A phenylalanine projecting from a helix near the end of the chain marked the binding site on the target, a bacterial PemK/MazF family toxin of a type II toxin-antitoxin system. Around it lay a hydrophobic surface edged with charged residues. Variants of a 75-residue minibinder were ranked against this site, each compared with the baseline, the best design up to that point. Every structure and binding outcome was computed, with nothing measured.

Target sequence: MRRGEVWWAELPQPAGRRPVVLLSRDAAYKVRTSVTVGLITRTMRAIPVEAPLSTKDGMSQQCVANLDDILTIPKTRLVERITTLSSQKMSAIGKAIFFALDLKP

Starting binder: GAEERLRRYREDMFKLSILIDILTKVGSEAFRELVRLFMELKKADPKSEEFRELRRRIREALLKVMAEMERRRAQ

Structure prediction before any mutation:
Amino acid sequence: MRRGEVWWAELPQPAGRRPVVLLSRDAAYKVRTSVTVGLITRTMRAIPVEAPLSTKDGMSQQCVANLDDILTIPKTRLVERITTLSSQKMSAIGKAIFFALDLKP
Amino acid sequence: GAEERLRRYREDMFKLSILIDILTKVGSEAFRELVRLFMELKKADPKSEEFRELRRRIREALLKVMAEMERRRAQ
């Protein structure tokens, strides 16, 4: 497991089986029981906190990583790796995280 | 209320940590300043003026790092 991998995750109801992108540092997957992920959904709202993904990224269809929905889940919930995102796509995820931050006073 | 607001601050700190890790490859002076400010922010009282000022400075440093990242992407 590494940052930037996309996995099928079995999340509690009502979410169920969902794809997620791994966001934790690479070292965390070896030593921690829980890891941080971004939720991936098919509903695209074209807002700055969404990073678009497609079949060119190794996804089965067009979708988005929603960086407002960052979760901490047990590693045992990660079932099957789907793909590994490029550094360019990880930069897009970084931009979406930046827009999700509220750093104004 | 207050519990929800504190939870949101913690989520922001967490998102900021992830973003900093993603930006590590930029390796600029702005990035080094960003890391220093983040370490100070982690120690500051969220209700303090120091915390609010650190957030402003962090936002400015982030904008510089993001601009540098975009310049490197264009190469």

The binder's first helix crossed target Leu23, Ile70, Gly94 and Leu101, while its third helix covered target Ser91, Lys95, Phe98 and Leu103. All edits were made to the binder.

The first design changed phenylalanine 14 to leucine, replacing a first-helix ring that rested on target Thr36. It scored far above the start and became the baseline. Leucine still touched Thr36, and binder Lys15 gained a contact with target Ile97. The smaller side chain may have let the helix settle better, though the contacts changed little for so large a gain.

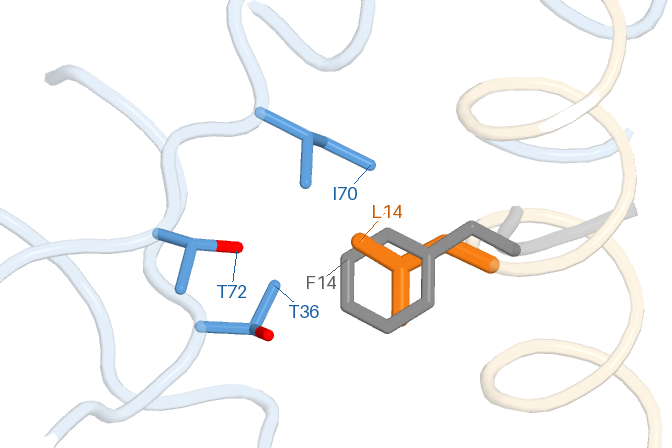
Phenylalanine 14 to leucine, with the old side chain gray, the new one orange, and target Thr36, Ile70 and Thr72 blue. Each close-up shows one of several predicted models, with close polar atoms joined by dashes; the discussion ignores those that don't recur across predictions.

Leucine 16, which lay against target Leu101, was next changed to phenylalanine. This design scored far below the baseline and was dropped. The ring met the same partner, so the contacts did not explain the loss; its bulk may have fitted poorly.

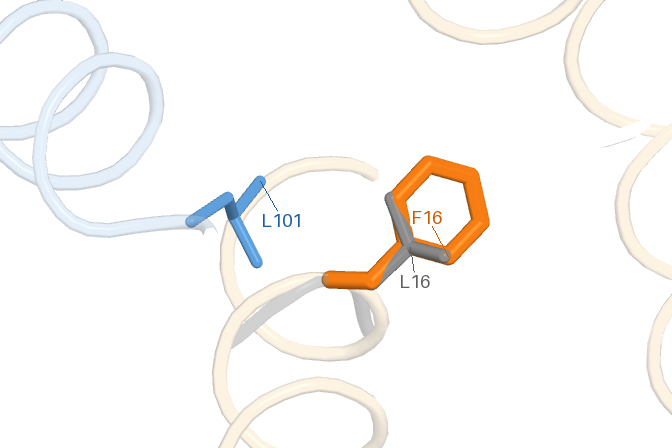
Leucine 16 to phenylalanine, beside target Leu101.

Changing isoleucine 22 to valine shortened a first-helix side chain seated on target Met90 and Gly94. The result scored below the baseline, and isoleucine stayed. Valine only grazed those residues and target Arg3. Glycine leaves a hollow on a helix surface, and isoleucine's extra carbon probably helped to fill it.

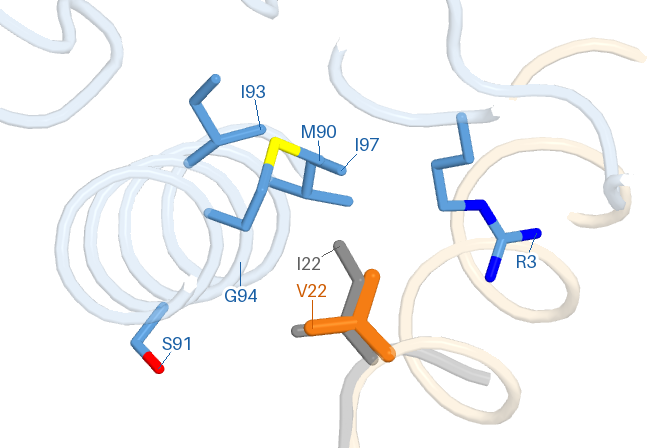
Isoleucine 22 to valine, with target Arg3, Met90 and Gly94.

One design combined lysine 15 to arginine, leucine 16 to phenylalanine and isoleucine 18 to histidine. The lysine had formed a salt bridge with target Asp68 and lain along Ile70, Ile97, Ala100 and Leu101; the leucine had touched target Leu101, and the isoleucine target Leu23 and Ile97. The combination scored far below the baseline and was discarded. No reliable binding pose emerged. Phe16 had already been costly alone, so the effects of the other edits remained unknown.

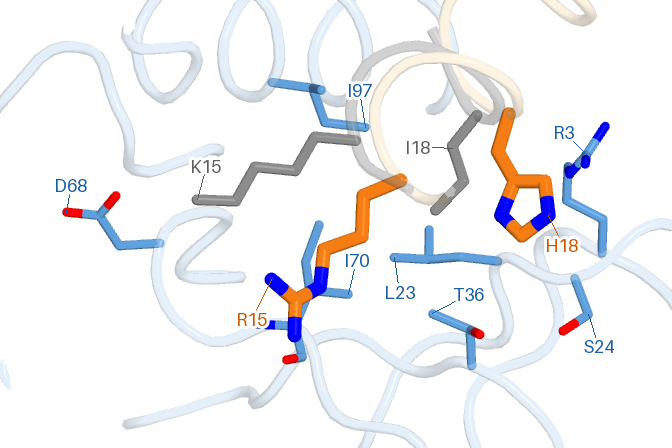
Lysine 15 to arginine and isoleucine 18 to histidine, overlaid on the baseline pose near target Leu23, Asp68 and Ile70.

Aspartate 21 to tyrosine altered a first-helix residue that made salt bridges with target Arg3 and Arg25. It scored far below the baseline, which was retained. The binder could no longer be placed with confidence, plausibly because a large neutral ring suited the space between the arginines less well than a compact acid.

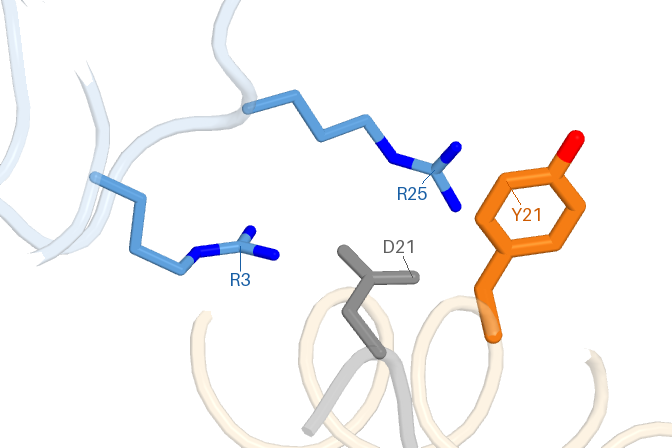
Aspartate 21 to tyrosine, overlaid on the baseline pose beside target Arg3 and Arg25.

Earlier in that helix, aspartate 12 only brushed target Leu101 and Asp102. Changing it to phenylalanine gave a design that scored above the baseline and replaced it. The ring settled against target Leu101 and Leu103. It probably helped by covering more hydrophobic surface, and perhaps by removing a negative charge near Asp102.

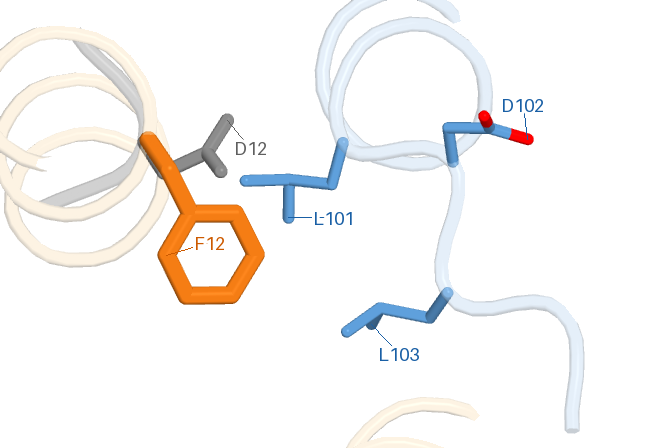
Aspartate 12 to phenylalanine, with target Leu101, Asp102 and Leu103.

On the third helix, leucine 62 to phenylalanine changed a residue in contact with target Phe98. The design scored far below the baseline and was set aside. The new ring still met Phe98, but binder Met66 lost its contact there, and binder Arg73 parted from target Gln88. The added bulk may have levered the rest of the helix away.

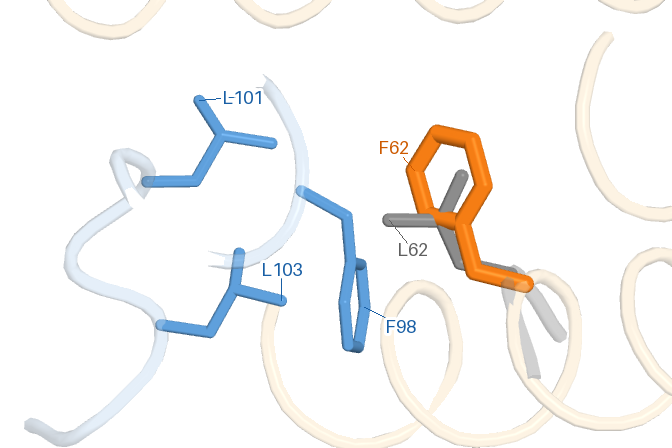
Leucine 62 to phenylalanine, with target Phe98, Leu101 and Leu103.

Lysine 15 to methionine replaced the side chain that paired with target Asp68 and ran along Ile70, Ala100 and Leu101. It scored about level with the baseline, so lysine remained. Methionine touched target Ile70, Ile97, Leu101 and Lys104, and binder Glu11 formed a salt bridge with that lysine. Binder Leu19 and Ile22 gained contacts while Phe12, Leu14 and Ile18 lost some, and the changes apparently cancelled.

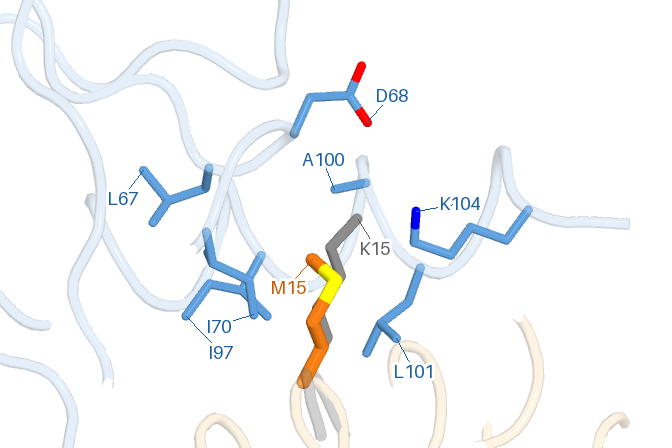
Lysine 15 to methionine, with target Asp68, Ile70, Leu101 and Lys104.

Another design changed leucine 62 to arginine, again at the contact with target Phe98. It scored far below the baseline and was not kept. The prediction gave no dependable pose. Burying a charge against this hydrophobic patch was probably costly, and together with the phenylalanine result this suggested a need for both modest size and nonpolar character.

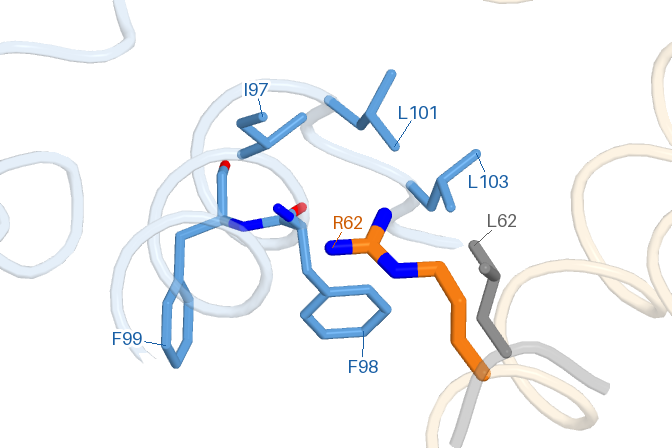
Leucine 62 to arginine, overlaid on the baseline pose near target Phe98, Leu101 and Leu103.

Arginine 55 to lysine, arginine 59 to glycine and leucine 63 to glutamate came together on the third helix. Arg55 had hydrogen-bonded to the backbone of target Asp102, both arginines had touched target Leu103, and Arg59 and Leu63 had met target Phe98. The design scored much like the baseline, which stood. Lys55 and Gly59 made only glancing contact, while Glu63 still reached Phe98. These positions seemed to form a tolerant rim.

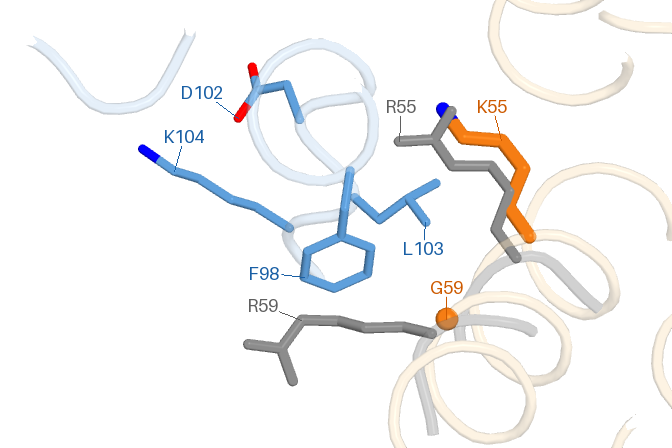
Arginine 55 to lysine and arginine 59 to glycine, with target Phe98, Asp102 and Leu103.

Leucine 19, which reached from the first helix to target Gly94 and Phe98, was changed to serine. The variant scored far below the baseline and was rejected. Its placement was uncertain, but a small polar side chain would presumably have left the hollow beside Phe98 unfilled.

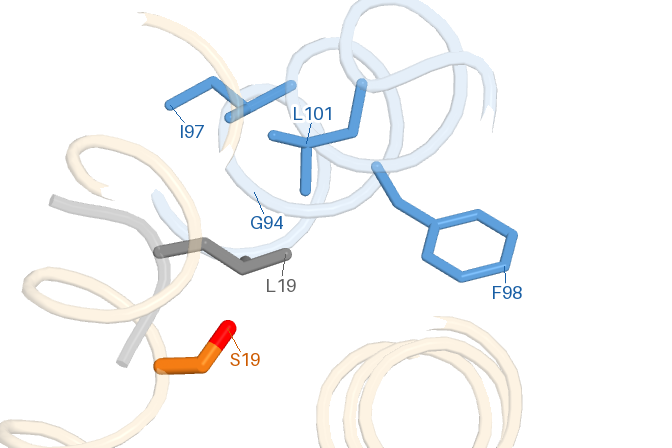
Leucine 19 to serine, overlaid on the baseline pose near target Gly94, Ile97 and Phe98.

Leucine 19 to tryptophan put a larger hydrophobic residue at the same contact with target Gly94 and Phe98. This also scored far below the baseline, and leucine stayed. Again no convincing pose formed. The double ring was probably too large, suggesting that shape mattered here as well as hydrophobicity.

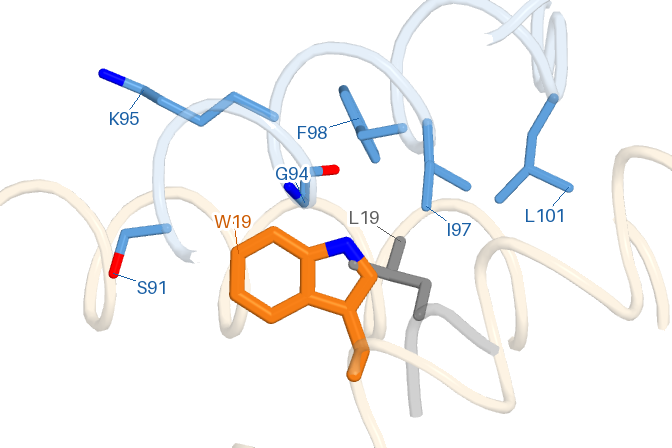
Leucine 19 to tryptophan, overlaid on the baseline pose near target Gly94, Lys95 and Phe98.

Lysine 25 to glutamine altered a first-helix residue with no lasting contact with the target. The design scored on a par with the baseline and was not adopted. Glutamine found no regular partner either, which likely explained the indifference.

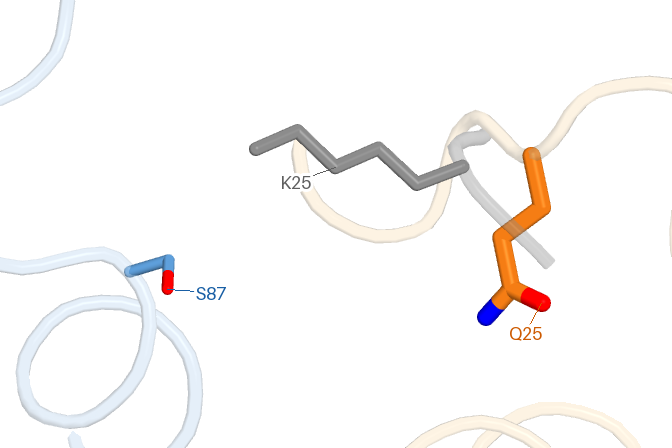
Lysine 25 to glutamine, with target Ser87.

Lysine 15, the partner of target Asp68 and neighbour of Ile70, Ala100 and Leu101, was then changed to tyrosine. The result scored about even with the baseline, which was kept. Tyrosine hydrogen-bonded to the Asp68 backbone and touched target Ile70, Ala100 and Lys104. Elsewhere the binder gained contacts with target Lys104 and Pro105 but lost others with Asp102 and Leu103. As with methionine, alternative contacts seemed to make up for the original salt bridge.

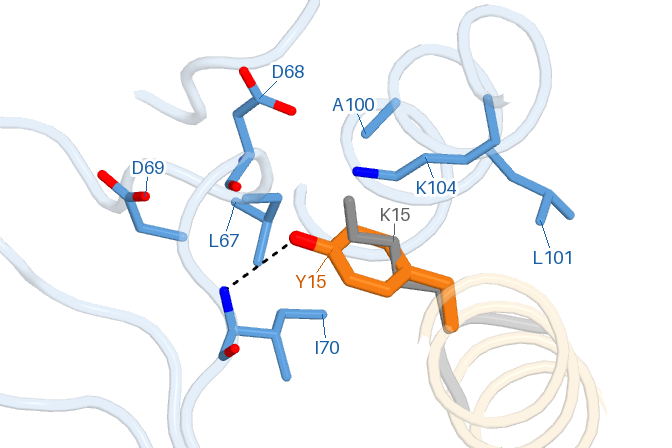
Lysine 15 to tyrosine, with target Asp68, Ile70, Ala100 and Lys104.

Arginine 55 to lysine was also made alone, at the residue that bonded to the backbone of target Asp102 and leaned on Leu103. It scored about the same as the baseline, and arginine remained. Lysine kept the Leu103 contact without the hydrogen bond, implying that the bond contributed little.

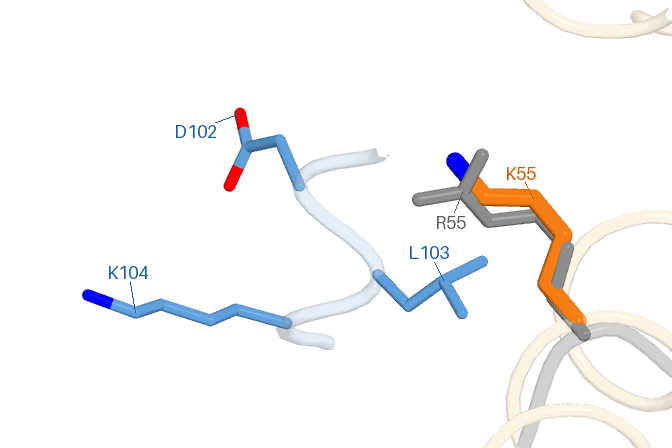
Arginine 55 to lysine, with target Asp102, Leu103 and Lys104.

The next design joined isoleucine 18 to alanine, threonine 24 to glutamate and arginine 73 to leucine. On the first helix, Ile18 had touched target Leu23, Thr36 and Ile70, and Thr24 had lacked a steady partner; on the third, Arg73 had rested on target Gln88. The design scored above the baseline, and all three edits were carried forward.

Ala18 retained only Leu23. Glu24 lay against target Arg25 and formed a salt bridge with target Arg3, which binder Asp21 gave up, while Leu73 covered target Ser87 and Gln88. Binder Leu14, Leu19 and Ile22 gained target Leu71, Ile97 and Met90, respectively. A smaller residue at 18 may have let the helix sit closer, but no single edit could be credited.

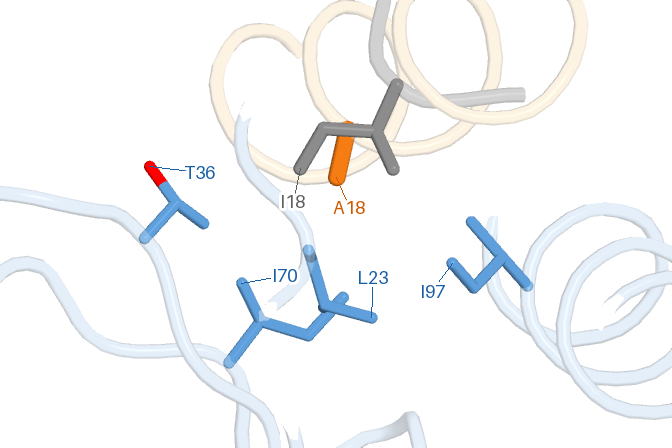
Isoleucine 18 to alanine, with target Leu23, Thr36, Ile70 and Ile97.

In this baseline, binder lysine 25 lay near target Arg3, also positively charged. Changed to proline, it gave a design that scored above the baseline and took its place. Proline rested against Arg3; binder Ile22 gained target Gly94 and binder Arg59 gained target Pro105, while binder Arg55 lost its hydrogen bond. Relief of repulsion may have helped, along with the new packing. Glutamine had removed the same charge without benefit, but in a baseline where that close approach was not seen.

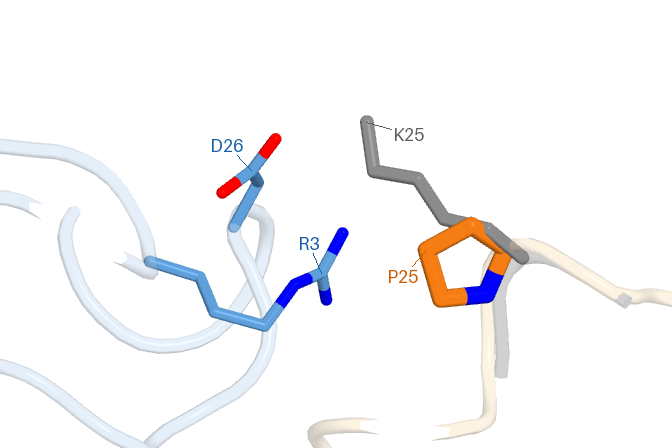
Lysine 25 to proline, with target Arg3 and Asp26.

Leucine 19 to proline changed a residue now in contact with target Gly94, Ile97 and Phe98. It scored far below the baseline and was discarded. No trustworthy pose was predicted. Proline cannot donate a backbone hydrogen bond, and in the middle of the binding stretch it probably distorted the helix as well as removing leucine's packing.

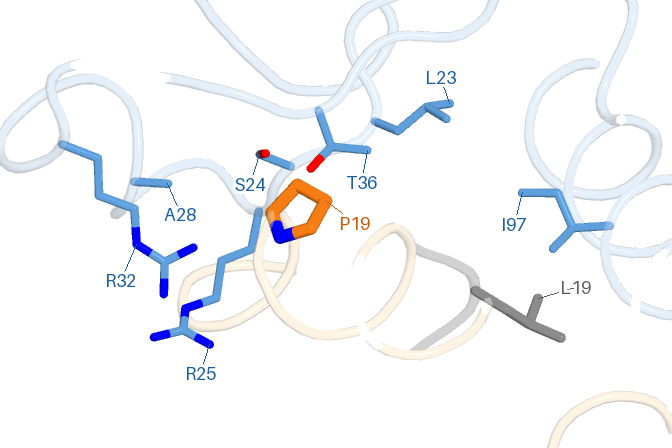
Leucine 19 to proline, overlaid on the baseline pose with target Leu23, Arg25, Thr36 and Ile97.

Arginine 59 to glycine removed a side chain lying across target Phe98, Leu103 and Pro105. The design scored roughly level with the baseline, which was unchanged. Glycine scarcely reached Phe98 and Leu103, and binder Arg55 regained its bond to the target Asp102 backbone. As in the earlier combination, the arginine's contacts appeared dispensable.

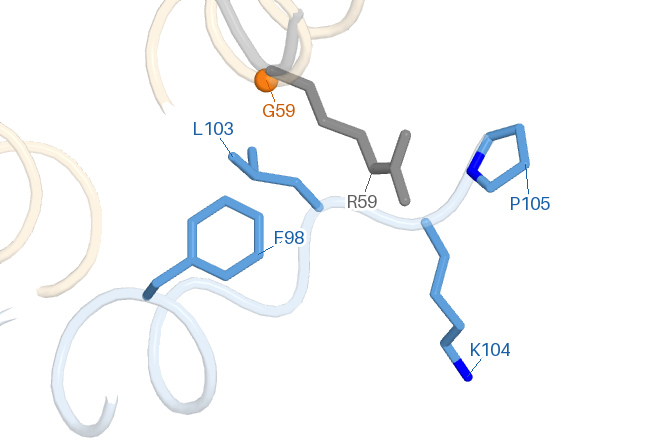
Arginine 59 to glycine, with target Phe98, Leu103 and Pro105.

The best design overall carried aspartate 12 to phenylalanine, phenylalanine 14 to leucine, isoleucine 18 to alanine, threonine 24 to glutamate, lysine 25 to proline and arginine 73 to leucine. It scored far above the start, and its interface was predicted with confidence.

Final binder: GAEERLRRYREFMLKLSALIDILEPVGSEAFRELVRLFMELKKADPKSEEFRELRRRIREALLKVMAEMERRLAQ

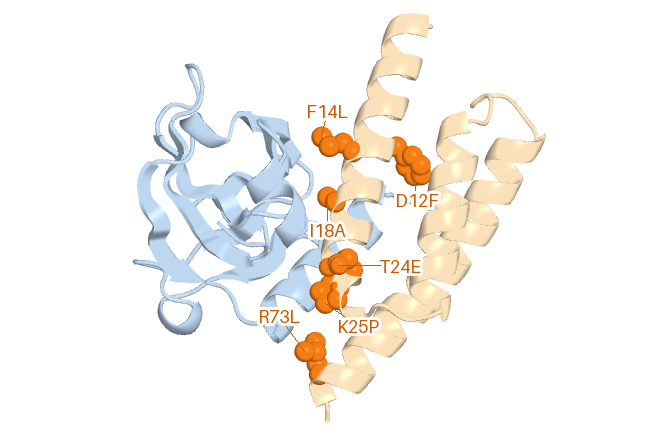
The whole final complex, with the target pale blue, the binder pale orange and the side chains that differ from the start as orange spheres.

The predictions favored a binder with closely fitted aliphatic side chains on the target helix bearing Gly94 and Phe98: leucines at binder positions 16, 19 and 62, and isoleucine at 22. Around that core they preferred leucine to phenylalanine at 14, and phenylalanine to aspartate at 12, over target Leu101 and Leu103. Near target Arg3 and Arg25 they favored aspartate at 21 and proline at 25. Binder Ala18, Glu24 and Leu73 were favored as a set. Position 15 accepted lysine, methionine or tyrosine, and 55, 59 and 63 tolerated the replacements tried. The changes to avoid, by these predictions, were aromatic rings in place of the core leucines, arginine at 62, serine or proline at 19, a shorter side chain at 22 and a bulky neutral residue at 21.